Substitutions in a nanobody against a nucleotidyltransferase domain-containing protein

The target was a nucleotidyltransferase domain-containing protein from Eubacteriales.

Target sequence: MNVNSFNKEIDYIKKQLIEKFNPKEIILFGSVAKGIFREDSDIDLCIIKDTMNKRELLTNIYVNIESNIPFDLVLYTNEEWNNCINDKSSFAYSIINTGVKIYG

Starting nanobody, numbered sequentially along the chain: EVQLVESGGGLVQAGGSLRLSCAASGFTSGLRNMGWYRQAPGKQRVVVASIFGEGITYYPDSVKGRFTISRDNAKNTVYLQMNSLKPEDTAVYYCAKYVSVRNPENNHWGQGTQVTVSS

Co-folded model of the target and the binder:
């Protein structure tokens, strides 16, 4: 598995997310965002999208997005994201400071 | 390489219960995105339970309220508790480690365990 395969798959997942769910923002994070590519690496994506039911939205994304590489999701509403990125102890702070915005 | 081994299948009367286990080995990542599928004779393999990161679960309407998926990462094991079993639940049940739910050909699969529900 090489960097071009990861980039192609990230783009494939991104296009599906935009088309099917219309998120506000997508951020790639984790080892792949840092340029560390292992055969067993997952694609880690942070999604910013307002919803009345986060669990239902995450479920729908997981069951409807096709991928050839395993992926994991973290979801924030816009208000949660804006509050959390100002807290240096939060996971969102780590994501915004080490991740790569790929949409929005 | 991931190996998935299902156990706990068998013959049970309608209304009964079974608990399936899926032991995972040979992998370096956790059991984040896992599922149970079933295949009745002559039918396509279909999802009956999924568990994702942060404990998010999914069940189709045909089993919702009767089946429960759970995960024990310390034991590298995923479970399917099946209650109120019906003859139409008769199938081979497969454990899967997801690549994705909608493209199951790329998932890592176990060999399956037979569940037979008699009336």
């Amino acid at each position: 598995m090489n960097v071009n395969s990861f980039n192609k798959e990230i783009d494939y997942i991104k296009k599906q997310l935009i088309e099917k769910f219309n998120p506000k923002e997508i951020i790639l994070f984790g080892s792949v965002a840092k340029g560390i590519f292992r055969e067993d690496s997952d694609i880690d994506l942070c999604i910013i999208k307002d919803t009345m039911n986060k669990r239902e939205l995450l479920t729908n994304i997981y069951v409807n997005i096709e991928s050839n590489i395993p992926f994991d999701l973290v979801l924030y509403t816009n208000e949660e994201w804006n509050n959390c990125i100002n807290d240096k102890s939060s996971f969102a702070y780590s994501i915004i400071n080490t991740g790569v915005k790929i949409y929005g | 390489e991931v190996q998935l081994v299902e156990s706990g299948g068998g013959l049970v009367q309608a209304g009964g219960s079974l608990r399936l286990s899926c032991a995972a080995s040979g992998f370096t990542s956790g059991l984040r995105n896992m599922g149970w599928y079933r295949q009745a004779p002559g039918k396509q393999r279909v999802v009956v339970a999924s568990i994702f990161g942060e404990g998010i679960t999914y069940y189709p309407d045909s089993v919702k309220g009767r089946f429960t998926i759970s995960r024990d990462n310390a034991k590298n094991t995923v479970y399917l508790q099946m209650n109120s079993l019906k003859p139409e639940d008769t199938a081979v049940y497969y454990c899967a480690k997801y690549v994705s739910v909608r493209n199951p050909e790329n998932n890592h699969w176990g060999q399956g365990t037979q569940v037979t529900v008699s009336s």

All structures and binding outcomes described here came from computation rather than experiment.

1. The first mutant carried Y98I in CDR3, where the binder's Tyr98 only grazed target Pro70. Relative to the starting design, predicted binding was better. Ile98 was just as peripheral, but the loop's other contacts changed: binder Asn103 came to rest on target Glu66, while binder Ser100 lost its packing and hydrogen bond with target Ser67. The substitution may therefore have acted indirectly, through the shape of the loop. This mutant became the parent sequence.

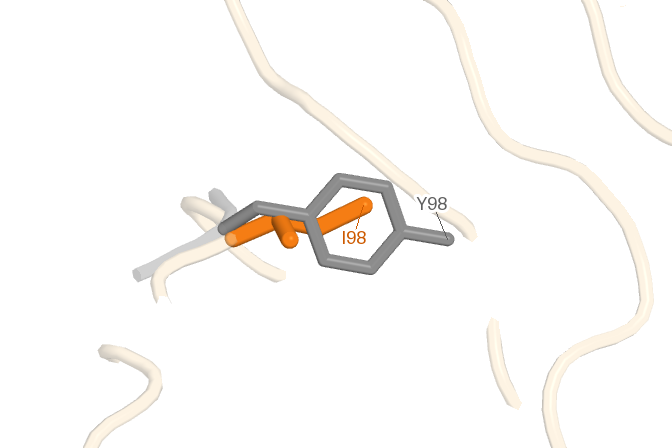
Y98I is shown with the old side chain in gray and the new one in orange, with no target residue (blue in other close-ups) near enough to be drawn. These views use one predicted model apiece and draw its polar contacts as dashes; the text counts only contacts that most of the models share.

2. V99K replaced the binder's Val99, which lay against target Asn68, Ile69 and Pro70. With this substitution, the modelled complex was about as stable as before. Lys99 covered the same residues, probably because the hydrocarbon part of lysine could stand in for valine. Binder Arg32 added a salt bridge to target Asp44 and binder Lys97 reached target Pro70, without a clear net benefit. The parent sequence kept valine.

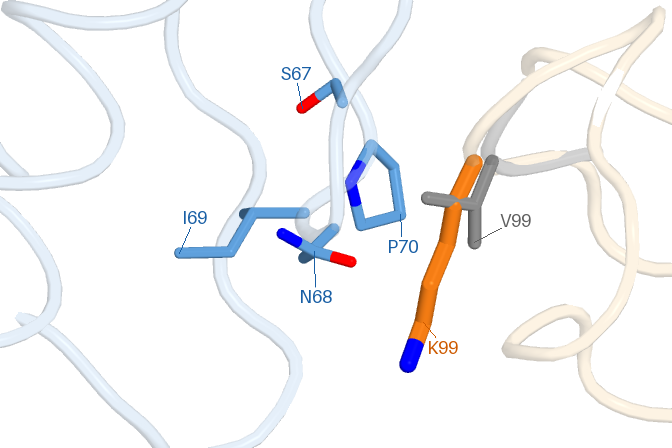
V99K is shown beside target Ser67, Asn68, Ile69 and Pro70.

3. F52I removed the aromatic ring of Phe52 in the binder's CDR2, which rested on target Tyr62. For this mutant, predicted binding was far lower. No reliable pose emerged, so the new contacts could not be assigned. One possibility was that isoleucine, which branches next to the backbone, had the wrong shape to meet the tyrosine. Phenylalanine was retained.

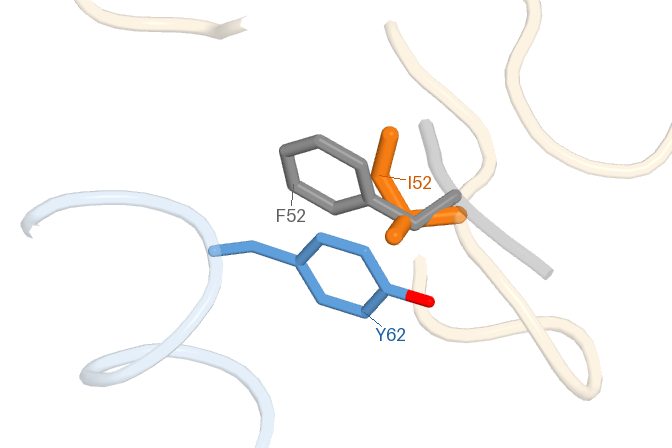
F52I is shown with target Tyr62.

4. S100M lengthened the binder's Ser100, a CDR3 residue then in light contact with target Ile65, Glu66 and Ser67. The computed binding call was a large loss. The mutant could not be placed on the target with confidence, which left only a tentative explanation: a long side chain may not have fitted so close to the target loop. Serine stayed.

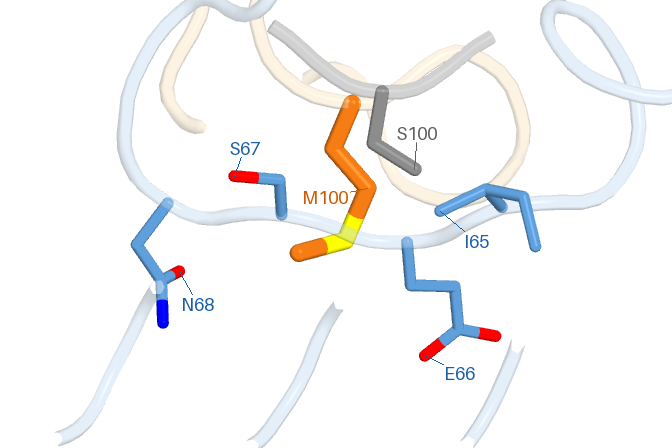
S100M is shown against target Ile65, Glu66, Ser67 and Asn68.

5. R102P changed Arg102 in the binder's CDR3, which touched target Val63 and hydrogen-bonded to target Asn64. The predicted consequence was strengthened binding. Pro102 nestled against target Val63, Asn64, Ile65 and Glu66, where a helix gave way to a loop. Binder Ser100 regained its hydrogen bond to the backbone of target Ser67 and leaned on target Glu66, while binder Asn103 lost that contact. Binder Arg32 also met target Asp42. Proline restricts the backbone, so it probably supplied both a compact surface and a steadier loop. R102P joined Y98I in the parent sequence.

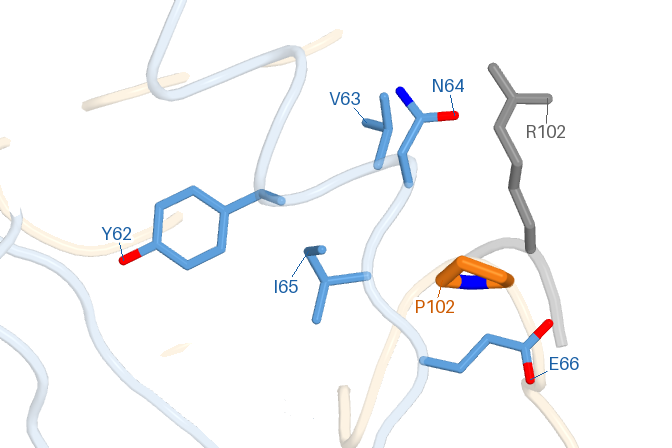
R102P is shown with the target stretch from Tyr62 to Glu66.

6. N106Y replaced Asn106 in the binder's CDR3, a hydrogen-bond partner of target Asn68. Compared with the parent sequence, the mutant was predicted to bind far worse. Tyr106 still lay against that asparagine, but the hydrogen bond was gone. An aromatic ring was apparently a poor exchange for a short amide at this polar site, and the substitution was dropped.

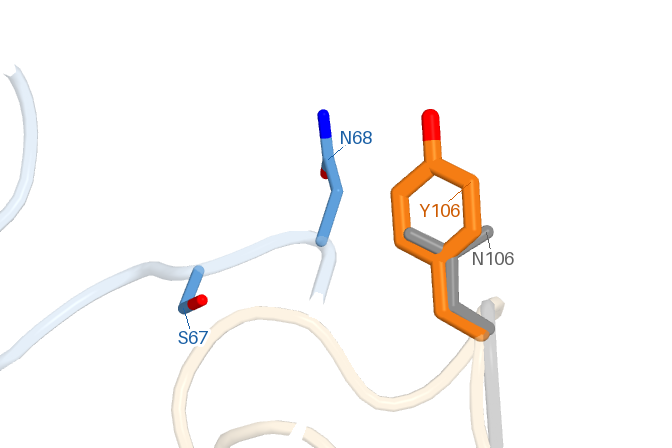
N106Y is shown near target Ser67 and Asn68.

7. Y58I altered Tyr58 in the binder's CDR2, which spanned Thr59 and Val63 on the target helix. Once the binder acquired it, the complex was expected to be more stable. Ile58 contacted only target Thr59, yet contacts appeared elsewhere: binder Glu54 with target Leu58, binder Val101 with target Tyr62, and a salt bridge from binder Lys97 to target Asp42. Removing the bulky ring may have let the wider interface settle more closely. Y58I was added to the parent sequence.

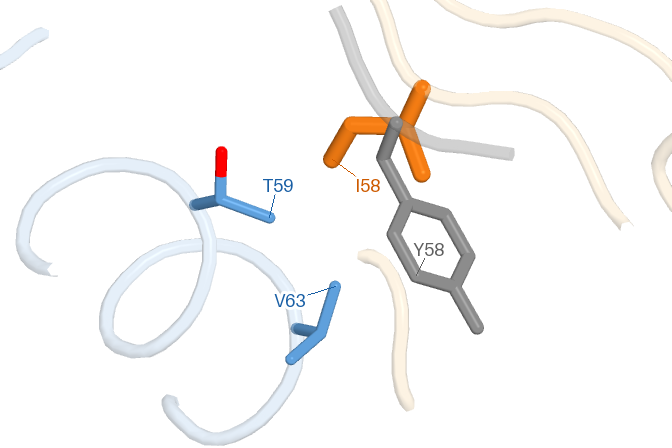
Y58I is shown with target Thr59 and Val63.

8. G55D put an acidic side chain on Gly55 in the binder's CDR2, whose backbone hydrogen-bonded to target Arg55. For G55D, computed binding was lower. Asp55 kept the backbone bond and formed a salt bridge to the same arginine. However, binder Arg32 lost its packing against target Asp42 and its salt bridges to target Asp42 and Asp44. These distant losses plausibly outweighed the local gain, and glycine was kept.

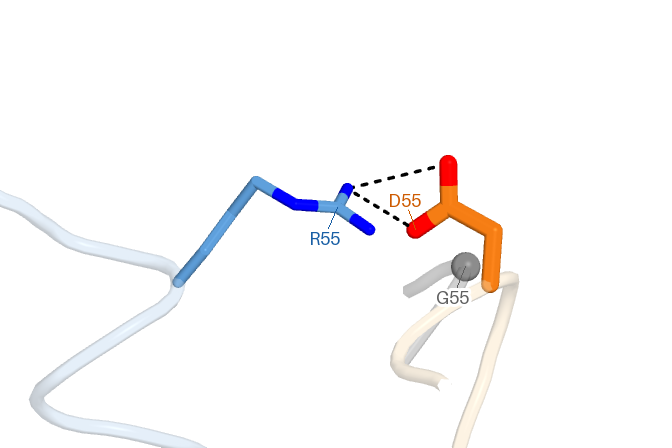
G55D is shown beside target Arg55.

9. S100R returned to the binder's Ser100, which now sat against target Glu66 and Ser67 and hydrogen-bonded to the latter's backbone. The prediction was a large loss of binding. Arg100 reached target Tyr62 and Phe71, bonding to the Phe71 backbone, while its own backbone bonded to that of target Ser67. Meanwhile, binder Val101 left target Tyr62 and Val63, and binder Asn33 lost its hydrogen bond to target Asp72. Together with the methionine mutant, this suggested that long side chains here disturbed their neighbors. The parent sequence was unchanged.

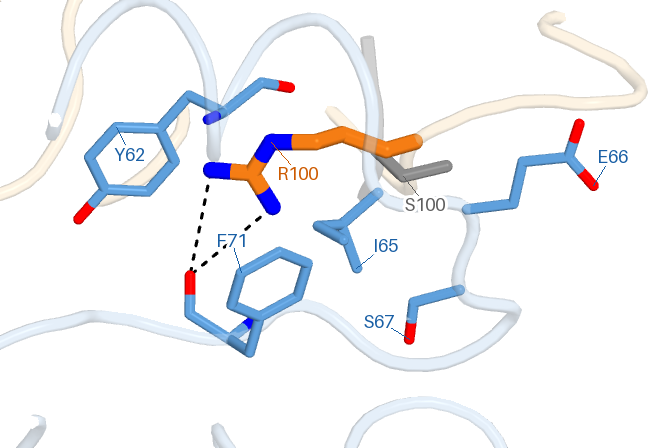
S100R is shown among target Tyr62, Ile65, Glu66, Ser67 and Phe71.

10. N33H changed Asn33 in the binder's CDR1, which hydrogen-bonded to a target strand at Asp72 and the backbone of Phe71. The modelled consequence was greatly weakened binding. His33 kept those bonds and also touched target Tyr62, but the surroundings rearranged. Binder Glu54 moved from target Leu58 to Tyr62, binder Gly55 released target Arg55, and binder Lys97 lost its salt bridge to target Asp42. The ring seemed to offer suitable polarity with too much bulk, and it was not adopted.

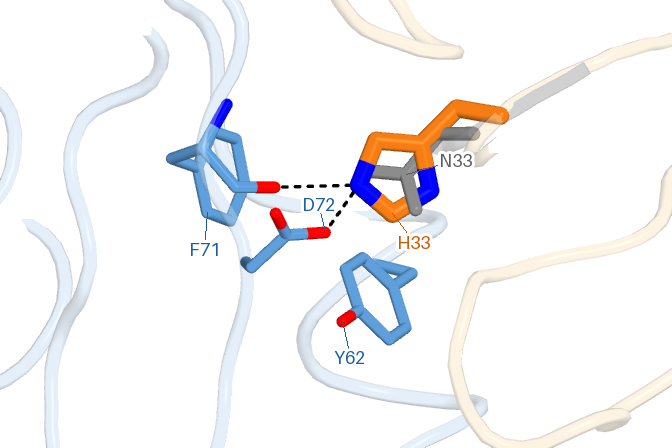
N33H is shown with target Tyr62, Phe71 and Asp72.

11. E54D shortened Glu54 in the binder's CDR2, which lay on target Leu58. Against the parent sequence, predicted binding was worse. Asp54 only brushed target Leu58 and Leu73, and the backbone hydrogen bond from binder Gly55 to target Arg55 disappeared. Because the charge was unchanged, the likely cause was the reach lost with one methylene group. Glutamate remained.

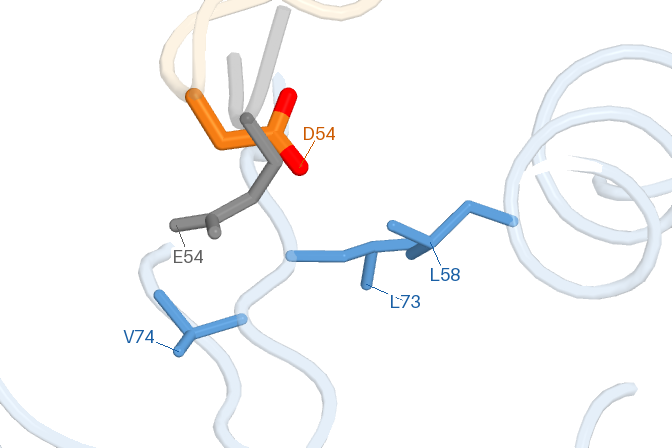
E54D is shown near target Leu58, Leu73 and Val74.

12. F52L revisited the binder's Phe52 and its contact with target Tyr62. With leucine in place, the complex was predicted to be about as stable as before. Leu52 still rested on the tyrosine, to which the backbone of binder Gly53 now hydrogen-bonded. Binder Asn33 lost its bond to target Asp72, and binder Ile56 left target Arg55. An aromatic ring thus appeared dispensable, and the contrast with isoleucine pointed to side-chain shape. The parent sequence kept Phe52.

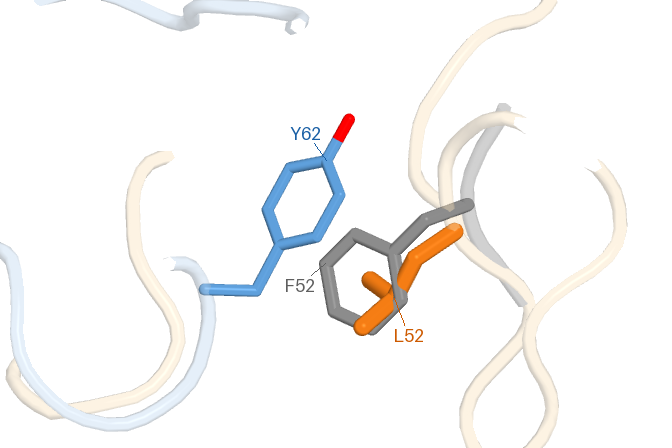
F52L is shown against target Tyr62.

13. N33I placed a hydrophobic residue at the binder's Asn33, the hydrogen-bond partner of target Asp72 and the Phe71 backbone. For this mutant, expected binding was much lower. Ile33 touched target Phe71, but its side chain could form no hydrogen bonds. Binder Arg32, Glu54 and Gly55 also lost contacts with target Asp42, Leu58 and Arg55, respectively. Leaving the strand's polar groups without their partner was probably costly, and the substitution was discarded.

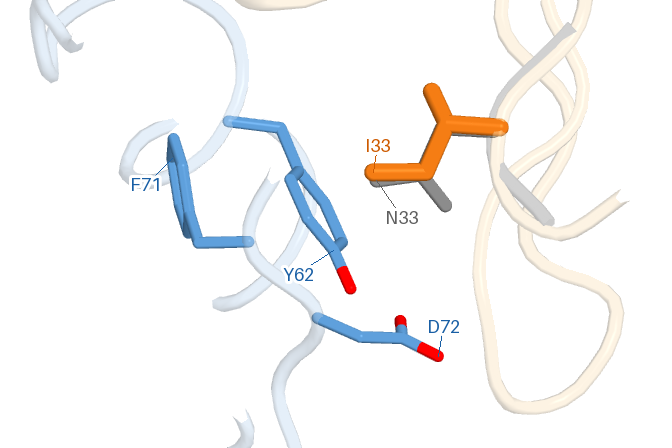
N33I is shown beside target Tyr62, Phe71 and Asp72.

14. G53D replaced Gly53 in the binder's CDR2, which made only glancing contact with target Tyr62. The computed call on binding was a large loss. Asp53 pressed against target Asp72, bringing negative charges together, and binder Glu54 came away from target Leu58. Repulsion was the likeliest cause, although the loss of glycine's flexibility could have contributed. A new contact between binder Ile58 and target Val63 did not compensate, and glycine stayed.

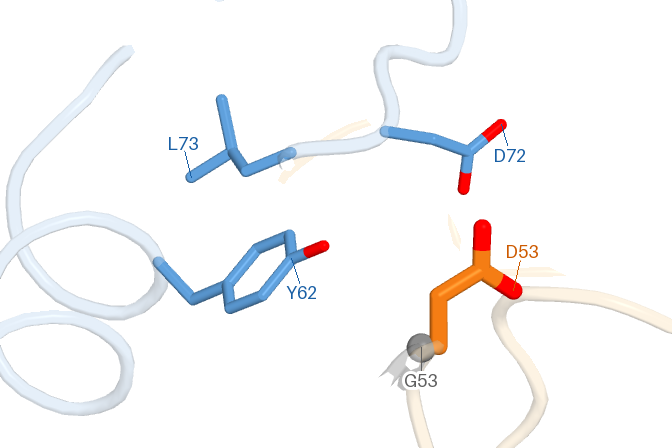
G53D is shown with target Tyr62, Asp72 and Leu73.

15. N33E exchanged the binder's neutral Asn33, bonded to target Asp72 and the Phe71 backbone, for a longer, acidic residue. The predicted result was much weaker binding. The pose shifted, leaving Glu33 against target Phe29 and Phe91 and close to target Asp44 and Asp72. Binder Gly55 lost its hydrogen bond to target Arg55, and binder Lys97 its salt bridge to target Asp42. Repulsion from the aspartates may have driven the shift. Asparagine was again retained.

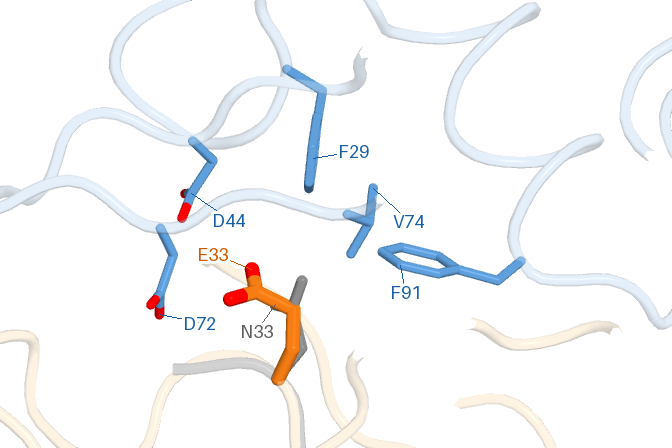
N33E is shown with the old binder laid onto the new pose, among target Phe29, Asp44, Asp72, Val74 and Phe91.

16. R32Y replaced Arg32 in the binder's CDR1, which formed salt bridges with target Asp42, Asp44 and Asp72. Relative to the parent sequence, modelled binding was far worse. Tyr32 merely lay against target Asp42. Binder Thr28 also lost its hydrogen bond to target Asp40, binder Lys97 its salt bridge to target Asp42, and binder Glu54 its contact with target Leu58. Despite new contacts from binder Ile58 and Ser100, a neutral ring apparently could not replace a positive charge in this acidic patch. Arginine was kept.

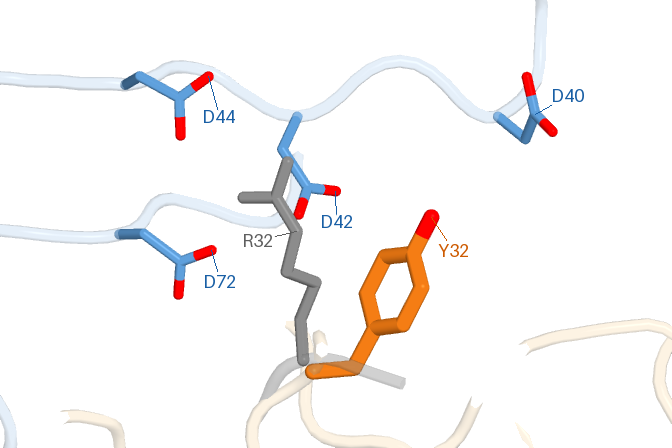
R32Y is shown with target Asp40, Asp42, Asp44 and Asp72.

The best design overall carried Y58I, Y98I and R102P. It was predicted to bind far better than the starting nanobody, and its interface was modelled with confidence.

Final sequence: EVQLVESGGGLVQAGGSLRLSCAASGFTSGLRNMGWYRQAPGKQRVVVASIFGEGITIYPDSVKGRFTISRDNAKNTVYLQMNSLKPEDTAVYYCAKIVSVPNPENNHWGQGTQVTVSS

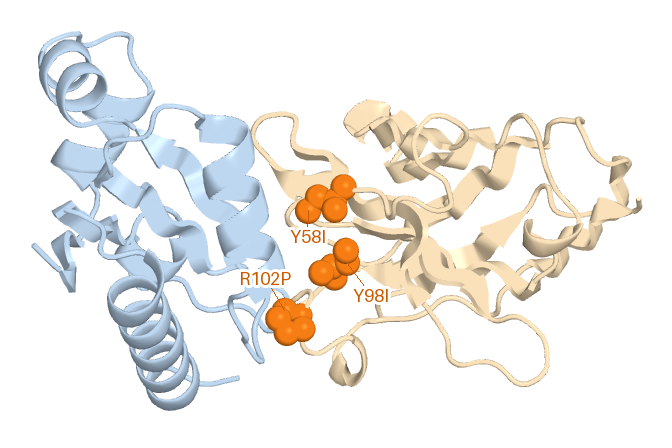
The whole final complex is shown with the target in pale blue, the binder in pale orange and the side chains that differ from the start as orange spheres.

At the target's acidic patch of Asp42, Asp44 and Asp72, the predictions favored positive charge from binder Arg32, accompanied by Lys97. Beside it they favored a small, neutral hydrogen-bonding residue, binder Asn33, over histidine, isoleucine or glutamate. Along the target helix, the preferred binder residues were phenylalanine or leucine at 52, glycine at 53 and 55, the longer glutamate at 54, and isoleucine over tyrosine at 58. Toward the target loop from Ile65 to Pro70, they were isoleucine at 98, a small serine at 100, a rigid proline at 102 and a hydrogen-bonding asparagine at 106, while position 99 accepted valine or lysine.

The predictions disfavored new acidic residues at binder positions 33, 53 and 55, isoleucine at 52, long side chains at 100, and tyrosine in place of the polar partners at 32 and 106. Overall, they favored compact side chains at 58, 98 and 102, with the polar contacts of CDR1 left intact.